# A nanobody against the helical face of a DUF2267 domain

The site on this DUF2267 domain-containing protein poses a mixed chemical problem. Its helices present alanines and a few larger aliphatic side chains, bordered by arginines, glutamates and a lysine, so a binder has to cover a modest greasy patch while accommodating charges of both signs.

Target sequence: MQYEEFIEKVRDRTQSTPATAAIATASTLTTLGERVSGGEAEDLASQLPKELKGQLSGQPQENAGSFSIDEFFQRVARREGVSNQQAQEHAKAVIRVISEAVTGGELKDVQSQLPVEFAPLFG

Starting nanobody: QVQLQESGGGLVQAGGSLRLSCTASGRTSSIKAMGWFRQAPGKEREFVATVSWSGGRTDYADSVKGRFTISRDNAKNTVYLQMNSLKPEDTAVYYCAADITSYRGFPPPFDYWGQGTQVTVSS

Co-folded model of the target and the binder:
Amino acid sequence: MQYEEFIEKVRDRTQSTPATAAIATASTLTTLGERVSGGEAEDLASQLPKELKGQLSGQPQENAGSFSIDEFFQRVARREGVSNQQAQEHAKAVIRVISEAVTGGELKDVQSQLPVEFAPLFG
Amino acid sequence: QVQLQESGGGLVQAGGSLRLSCTASGRTSSIKAMGWFRQAPGKEREFVATVSWSGGRTDYADSVKGRFTISRDNAKNTVYLQMNSLKPEDTAVYYCAADITSYRGFPPPFDYWGQGTQVTVSS
Repeated sequence: MQYEEFIEKVRDRTQSTPATAAIATASTLTTLGERVSGGEAEDLASQLPKELKGQLSGQPQENAGSFSIDEFFQRVARREGVSNQQAQEHAKAVIRVISEAVTGGELKDVQSQLPVEFAPLFG
Repeated sequence: QVQLQESGGGLVQAGGSLRLSCTASGRTSSIKAMGWFRQAPGKEREFVATVSWSGGRTDYADSVKGRFTISRDNAKNTVYLQMNSLKPEDTAVYYCAADITSYRGFPPPFDYWGQGTQVTVSS
């Protein structure tokens, strides 16, 4: 899946504009890269468009941490400039498009490294 | 930390023009892009325009293309929004935002936000 198709699928799922879909994608992947790191993140990144993979494999570790799902959504909302509710909807849409872009168990491997409270993000 | 200060908002007649400015201070060497968002009463905040800091790449919301122009002055850590042919629908609080990530897609995520400046367009 190429970058442009990825953004189009996010736009379709969020019923938003191309710019909003791009910013939602950027904000979600940046935040995901802060929450998950190491080999699982790199394996997932290898199947993403080149414009997106750096967020999972090249992020500075100073912002990394074991933060809650609530903090996850707060970071996404801040980076998008939208409400927490919209950020949750957008982040789930981005994860859904990732599930269509990747093969094997790479997304499931990432999910398995997270506490059960993260299940709605993948659901 | 990056602090952002908007200026240049005000009251203008439909068809008129305004120029907004936003100056960044603090750790400004980390800035990779800056942008403008707006929030009309009772509506969600929406993307308006962005410019990359090193390459000058721009993107605009469809509703403002051809009327608004974003520009930057890297030496002054300042981004501008020239708003021409203003419509009552452009009435909103306009927020400046800054990207400090290495995200390779465009538009990027935004980590820092100004407090906003009011633009009111009378009919």

Numbering runs sequentially along each chain and follows no antibody scheme. Every structure and binding outcome here is a computational prediction, and none is a measurement.

In the starting model, the nanobody's CDR3 lies across the target helices, while its framework residues E44, R45, F47 and W113 make contacts alongside. Each step alters the incumbent, the best design so far, and is judged against it.

## The CDR3 and CDR2 loops

Step 1 is Y103N/F106T, and the predicted outcome is a large loss. In the incumbent, Y103 rests against the target's A26, L52 and Q55, and F106 makes a backbone hydrogen bond to target Y3. With both rings replaced by small polar groups, the complex has no reliable pose. The pair does not tell us which change matters more.

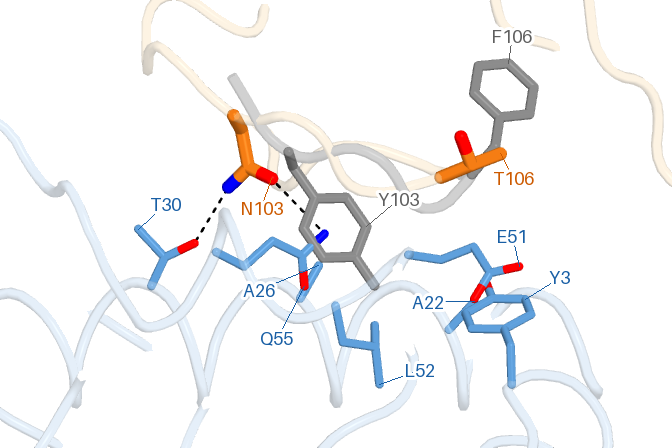
Y103N/F106T near target Y3, A26, L52 and Q55, with old side chains in gray, new ones in orange and target residues in blue. Only one of the repeated predictions is pictured each time, with dashes for its possible hydrogen bonds; the text goes by what most predictions agree on, which may be fewer bonds.

Step 2 makes G55S in the binder's CDR2, and the computed consequence for complex formation is a steep decline. Neither glycine nor serine holds a steady contact with the target, so the contacts offer no explanation.

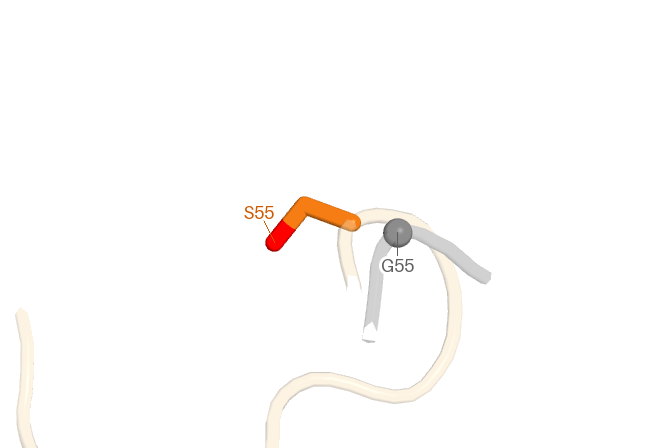
G55S, with no target residue near enough to be drawn.

With F110Y applied in step 3, modelled binding is greatly reduced. F110 pairs its backbone with that of target R79. Tyrosine adds only a hydroxyl and could in principle make the same hydrogen bond, yet this variant cannot be placed with confidence, and the reason is unclear.

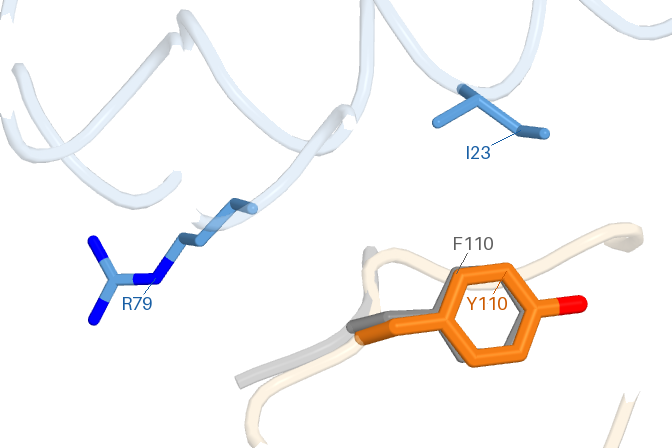
F110Y beside target I23 and R79.

With F106Y, step 4 likely ranks far below the incumbent as a binder. Again a single hydroxyl leaves the pose uncertain. The original hydrogen bond to target Y3 uses the binder's backbone, so any effect of the side chain on it is presumably indirect, perhaps through how the loop sits.

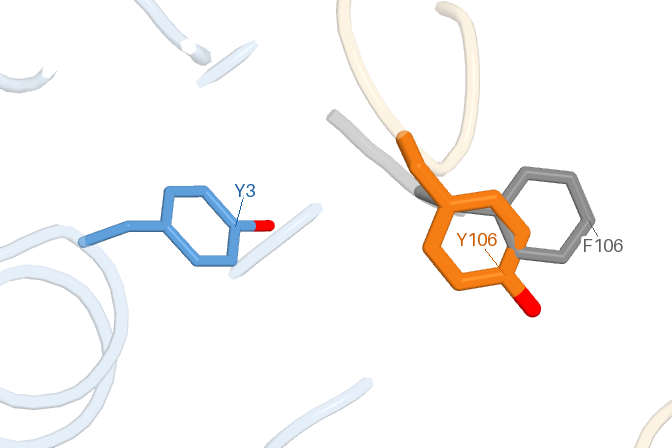
F106Y beside target Y3.

For P107I in step 5, the predicted result is a heavy loss. The proline lies on target A19 and I23, and with isoleucine no convincing pose emerges. Isoleucine is amply hydrophobic for that patch, which suggests that proline's compact ring or its restraint on the backbone is what counts.

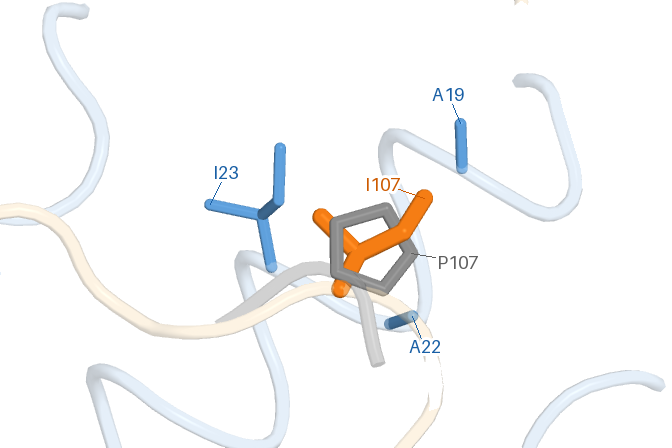
P107I with target A19, A22 and I23.

Step 6 takes Y103N alone, and its computed effect on binding is a loss. Asparagine still meets target Q55 but gives up A26 and L52, and the bond from F106 to target Y3 disappears too. A short amide probably cannot cover the nonpolar surface that the ring spans. The drop is smaller than in step 1, implying that F106T adds damage of its own there.

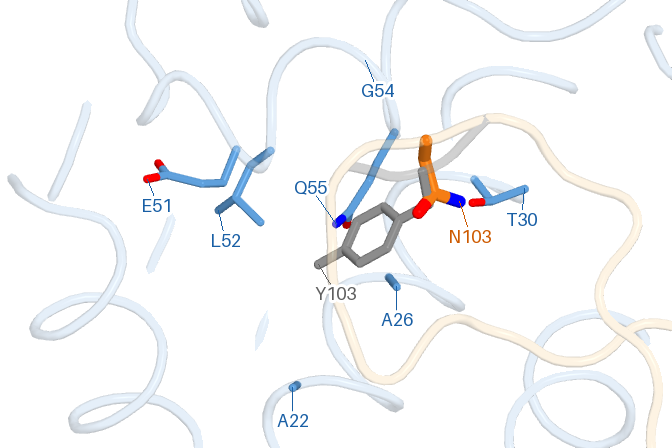
Y103N among target residues including A26, L52 and Q55.

With T101F/G105Y in step 7, predicted binding is sharply reduced. In the incumbent, T101 just grazes target T30, and G105 grazes target Y3 and E51. The variant has no dependable pose. Two added rings may crowd these close approaches, though their effects cannot be separated.

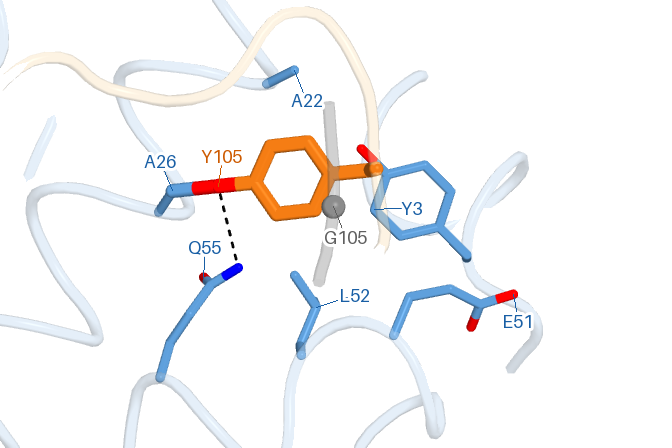
G105Y, one of the two changes, near target Y3, E51 and L52.

## The charged positions of CDR3

With G55S/R104D, step 8 likely ranks above the incumbent. The binder's S55 still makes no steady contact, and D104 lies against target E51 as the arginine did. Simple charge pairing would not favor aspartate next to glutamate. The neighboring target K50 might prefer an acid, but no salt bridge appears, so that is conjecture.

Since G55S alone fares badly, R104D is what turns the outcome around in this background. We have no result for R104D without the serine. Both changes are carried forward, and in the new incumbent F110 rests on target I23, while D111, which began with salt bridges to target R78 and R79, keeps only the latter.

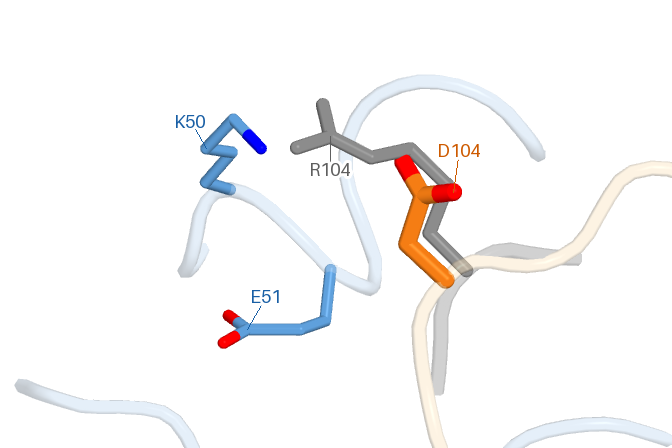
R104D beside target K50 and E51.

Step 9 is F110D/D111E, and the predicted outcome is a severe loss. The binder adopts a different pose. D110 has no steady contact, forfeiting both the packing on target I23 and the backbone bond to R79, while E111 meets target V116 in place of the salt bridge. A carboxylate is a poor partner for isoleucine, and a longer acid may misalign the ion pair, but either change could be responsible.

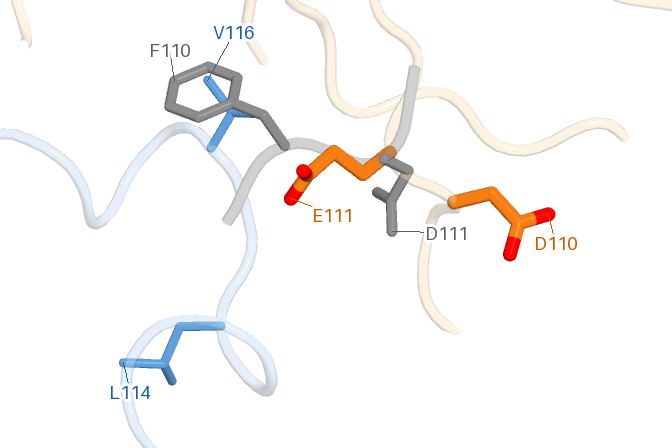
F110D/D111E with target L114 and V116, the old binder laid onto the new pose.

Step 10 makes D99S, and the computed consequence is a gain. Neither residue at this CDR3 position contacts the target steadily, but framework W113 now also packs against target E80. Removing the charge may let the base of the loop settle differently, which would be an indirect benefit. D99S is kept, making the incumbent G55S/D99S/R104D.

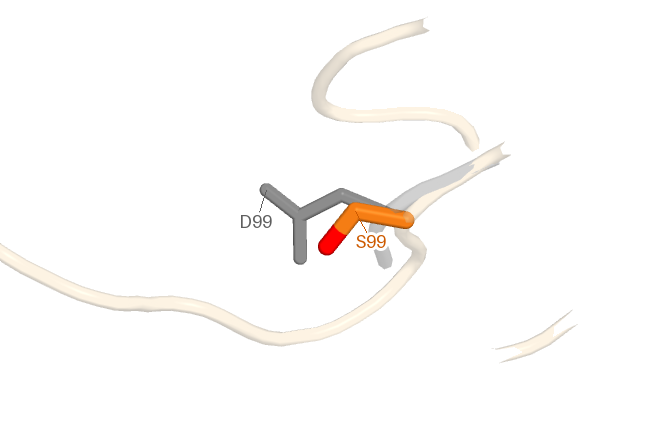
D99S, with no target residue within drawing range.

## The CDR3 face over the target helices

With F110W in step 11, modelled binding is reduced. The backbone bond to target R79 survives, but the packing on I23 goes. The larger indole apparently cannot sit where the six-membered ring does.

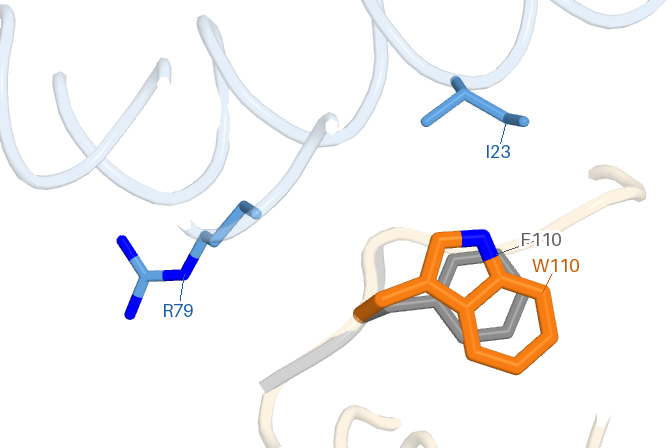
F110W with target I23 and R79.

With P108S, step 12 likely ranks far beneath the incumbent. The proline only brushes target I23 and A26, and serine retains just the light touch on A26. The bond from F106 to target Y3 is also lost. So large a penalty for so little direct contact suggests that P108 holds the loop in shape for its neighbors.

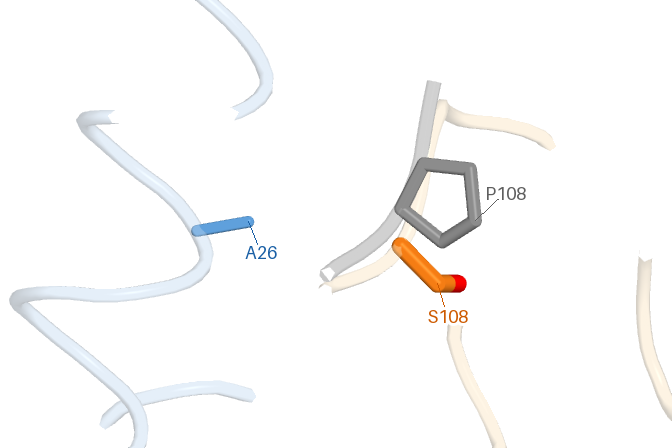
P108S next to target A26.

For Y103I/F110Y in step 13, the predicted outcome is a loss. Y110 preserves the packing on target I23 and the backbone bond to R79, whereas I103 keeps target Q55 and loses A26 and L52. The contacts point to position 103, where a branched aliphatic group seems to lack the ring's reach, although the pair alone cannot establish that.

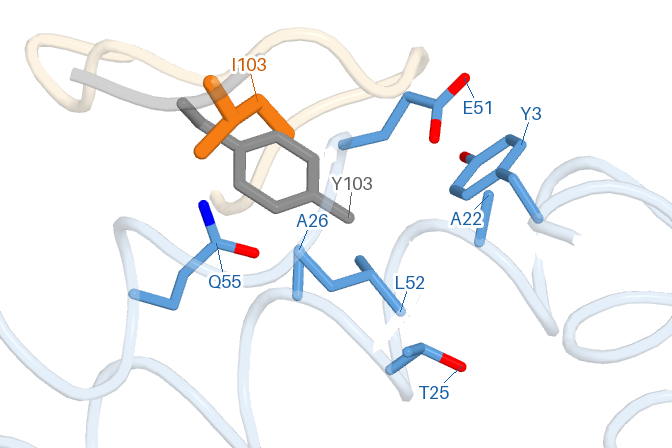
Y103I, one of the two changes, among target residues including A26, L52 and Q55.

Step 14 combines S102T/F110Y, with essentially no difference in computed binding. Threonine skims target Q55 just as serine does, and Y110 reproduces the contacts of phenylalanine. The added methyl and hydroxyl appear to find nothing new, and the incumbent stays.

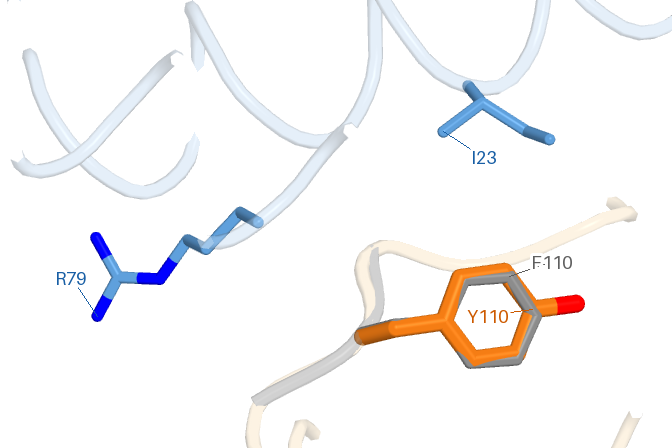
F110Y, the change accompanying S102T, with target I23 and R79.

With G105D in step 15, predicted binding falls a long way. The glycine's light contacts with target Y3 and E51 vanish, and its neighbors suffer: Y103 leaves target L52, D104 leaves E51, and F106 loses its bond to Y3. A new hydrogen bond from Y103 to target T30 does not compensate. Taken with step 7, this suggests that the turn needs glycine's small size or backbone freedom, and a second acid near target E51 may add repulsion.

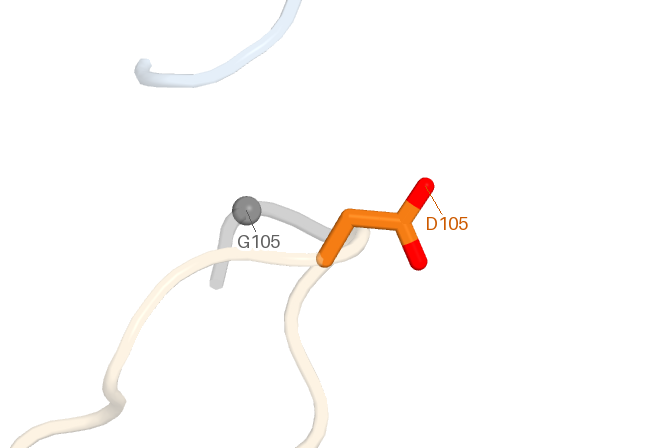
G105D with the old binder laid onto the new pose and no target residue close enough to be drawn.

With F110Y alone, step 16 likely ranks alongside the incumbent, and it is not adopted. The contacts with target I23 and R79 are unchanged. This supports Y103I as the cause of the loss in step 13. It also shows how much background matters, since the same change is very costly in the starting design in step 3, for reasons the contacts leave open.

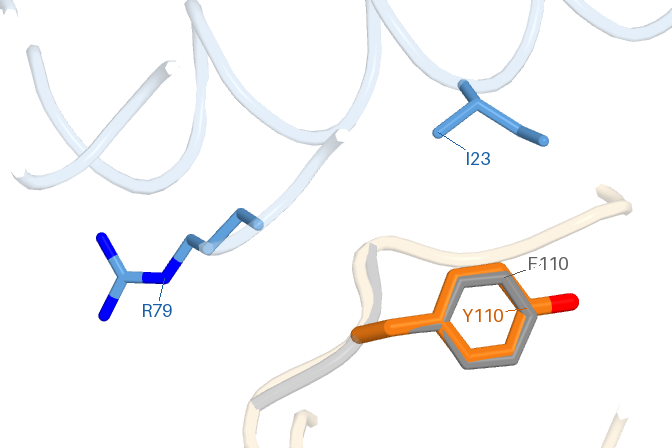
F110Y on its own, beside target I23 and R79.

Step 17 is Y103E, and the predicted result is a loss. Glutamate holds no steady contact where tyrosine reaches target A26, L52 and Q55. A charged group is probably ill suited to that largely nonpolar spot, especially with target E51 nearby.

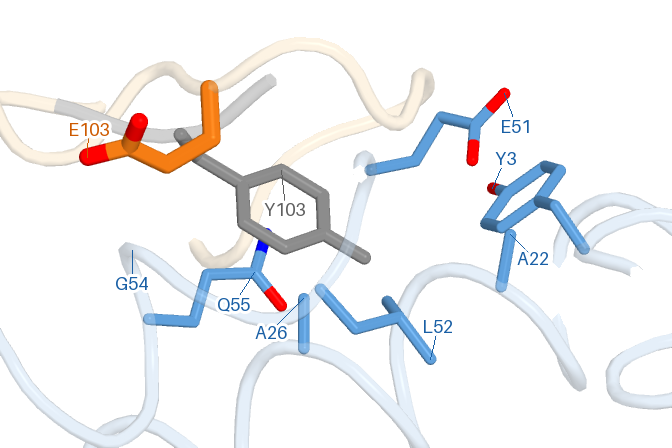
Y103E among target residues including A26, E51, L52 and Q55.

## What this surface asks of a binder

The best design overall is G55S/D99S/R104D. It has a confidently modelled interface and is predicted to bind far better than the starting nanobody.

Final nanobody: QVQLQESGGGLVQAGGSLRLSCTASGRTSSIKAMGWFRQAPGKEREFVATVSWSSGRTDYADSVKGRFTISRDNAKNTVYLQMNSLKPEDTAVYYCAASITSYDGFPPPFDYWGQGTQVTVSS

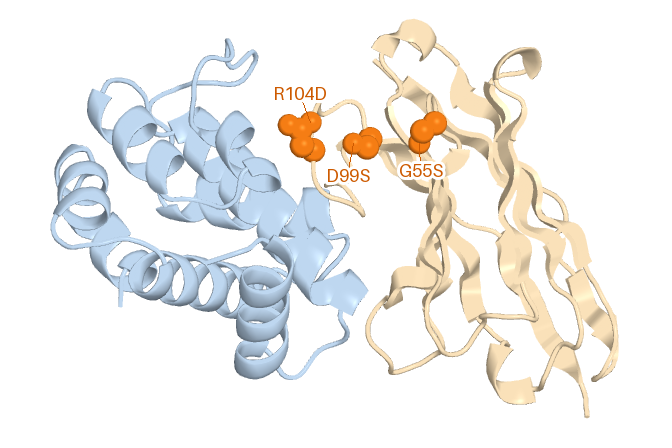
The whole final complex, with the target in pale blue, the binder in pale orange and the side chains that differ from the start as orange spheres.

The predictions favor a CDR3 that lays rings on the target's helical patch. Tyrosine at 103 spans target A26, L52 and Q55, where asparagine, isoleucine and glutamate all fall short. Position 110 suits phenylalanine against target I23, with tyrosine tolerated only in the improved background and tryptophan disfavored.

The models also favor keeping G105, F106, P107 and P108, which appear to shape the loop, present a backbone hydrogen bond to target Y3 and cover target I23. Around target R79, they retain the backbone bond from F110, the D111 salt bridge and packing from P109. The framework completes the site, with F47 on target A19 and I23, W113 at target R78, E80 and G81, R45 on G81 and E44 on Q86, though neither P109 nor these framework positions is varied here.

The predicted gains come from serine at 99 and from aspartate at 104 in the company of serine at 55, none of which makes a new contact itself. The things to avoid are side chains at 105, replacement of the prolines at 107 and 108, and small polar or acidic groups in place of the aromatic rings.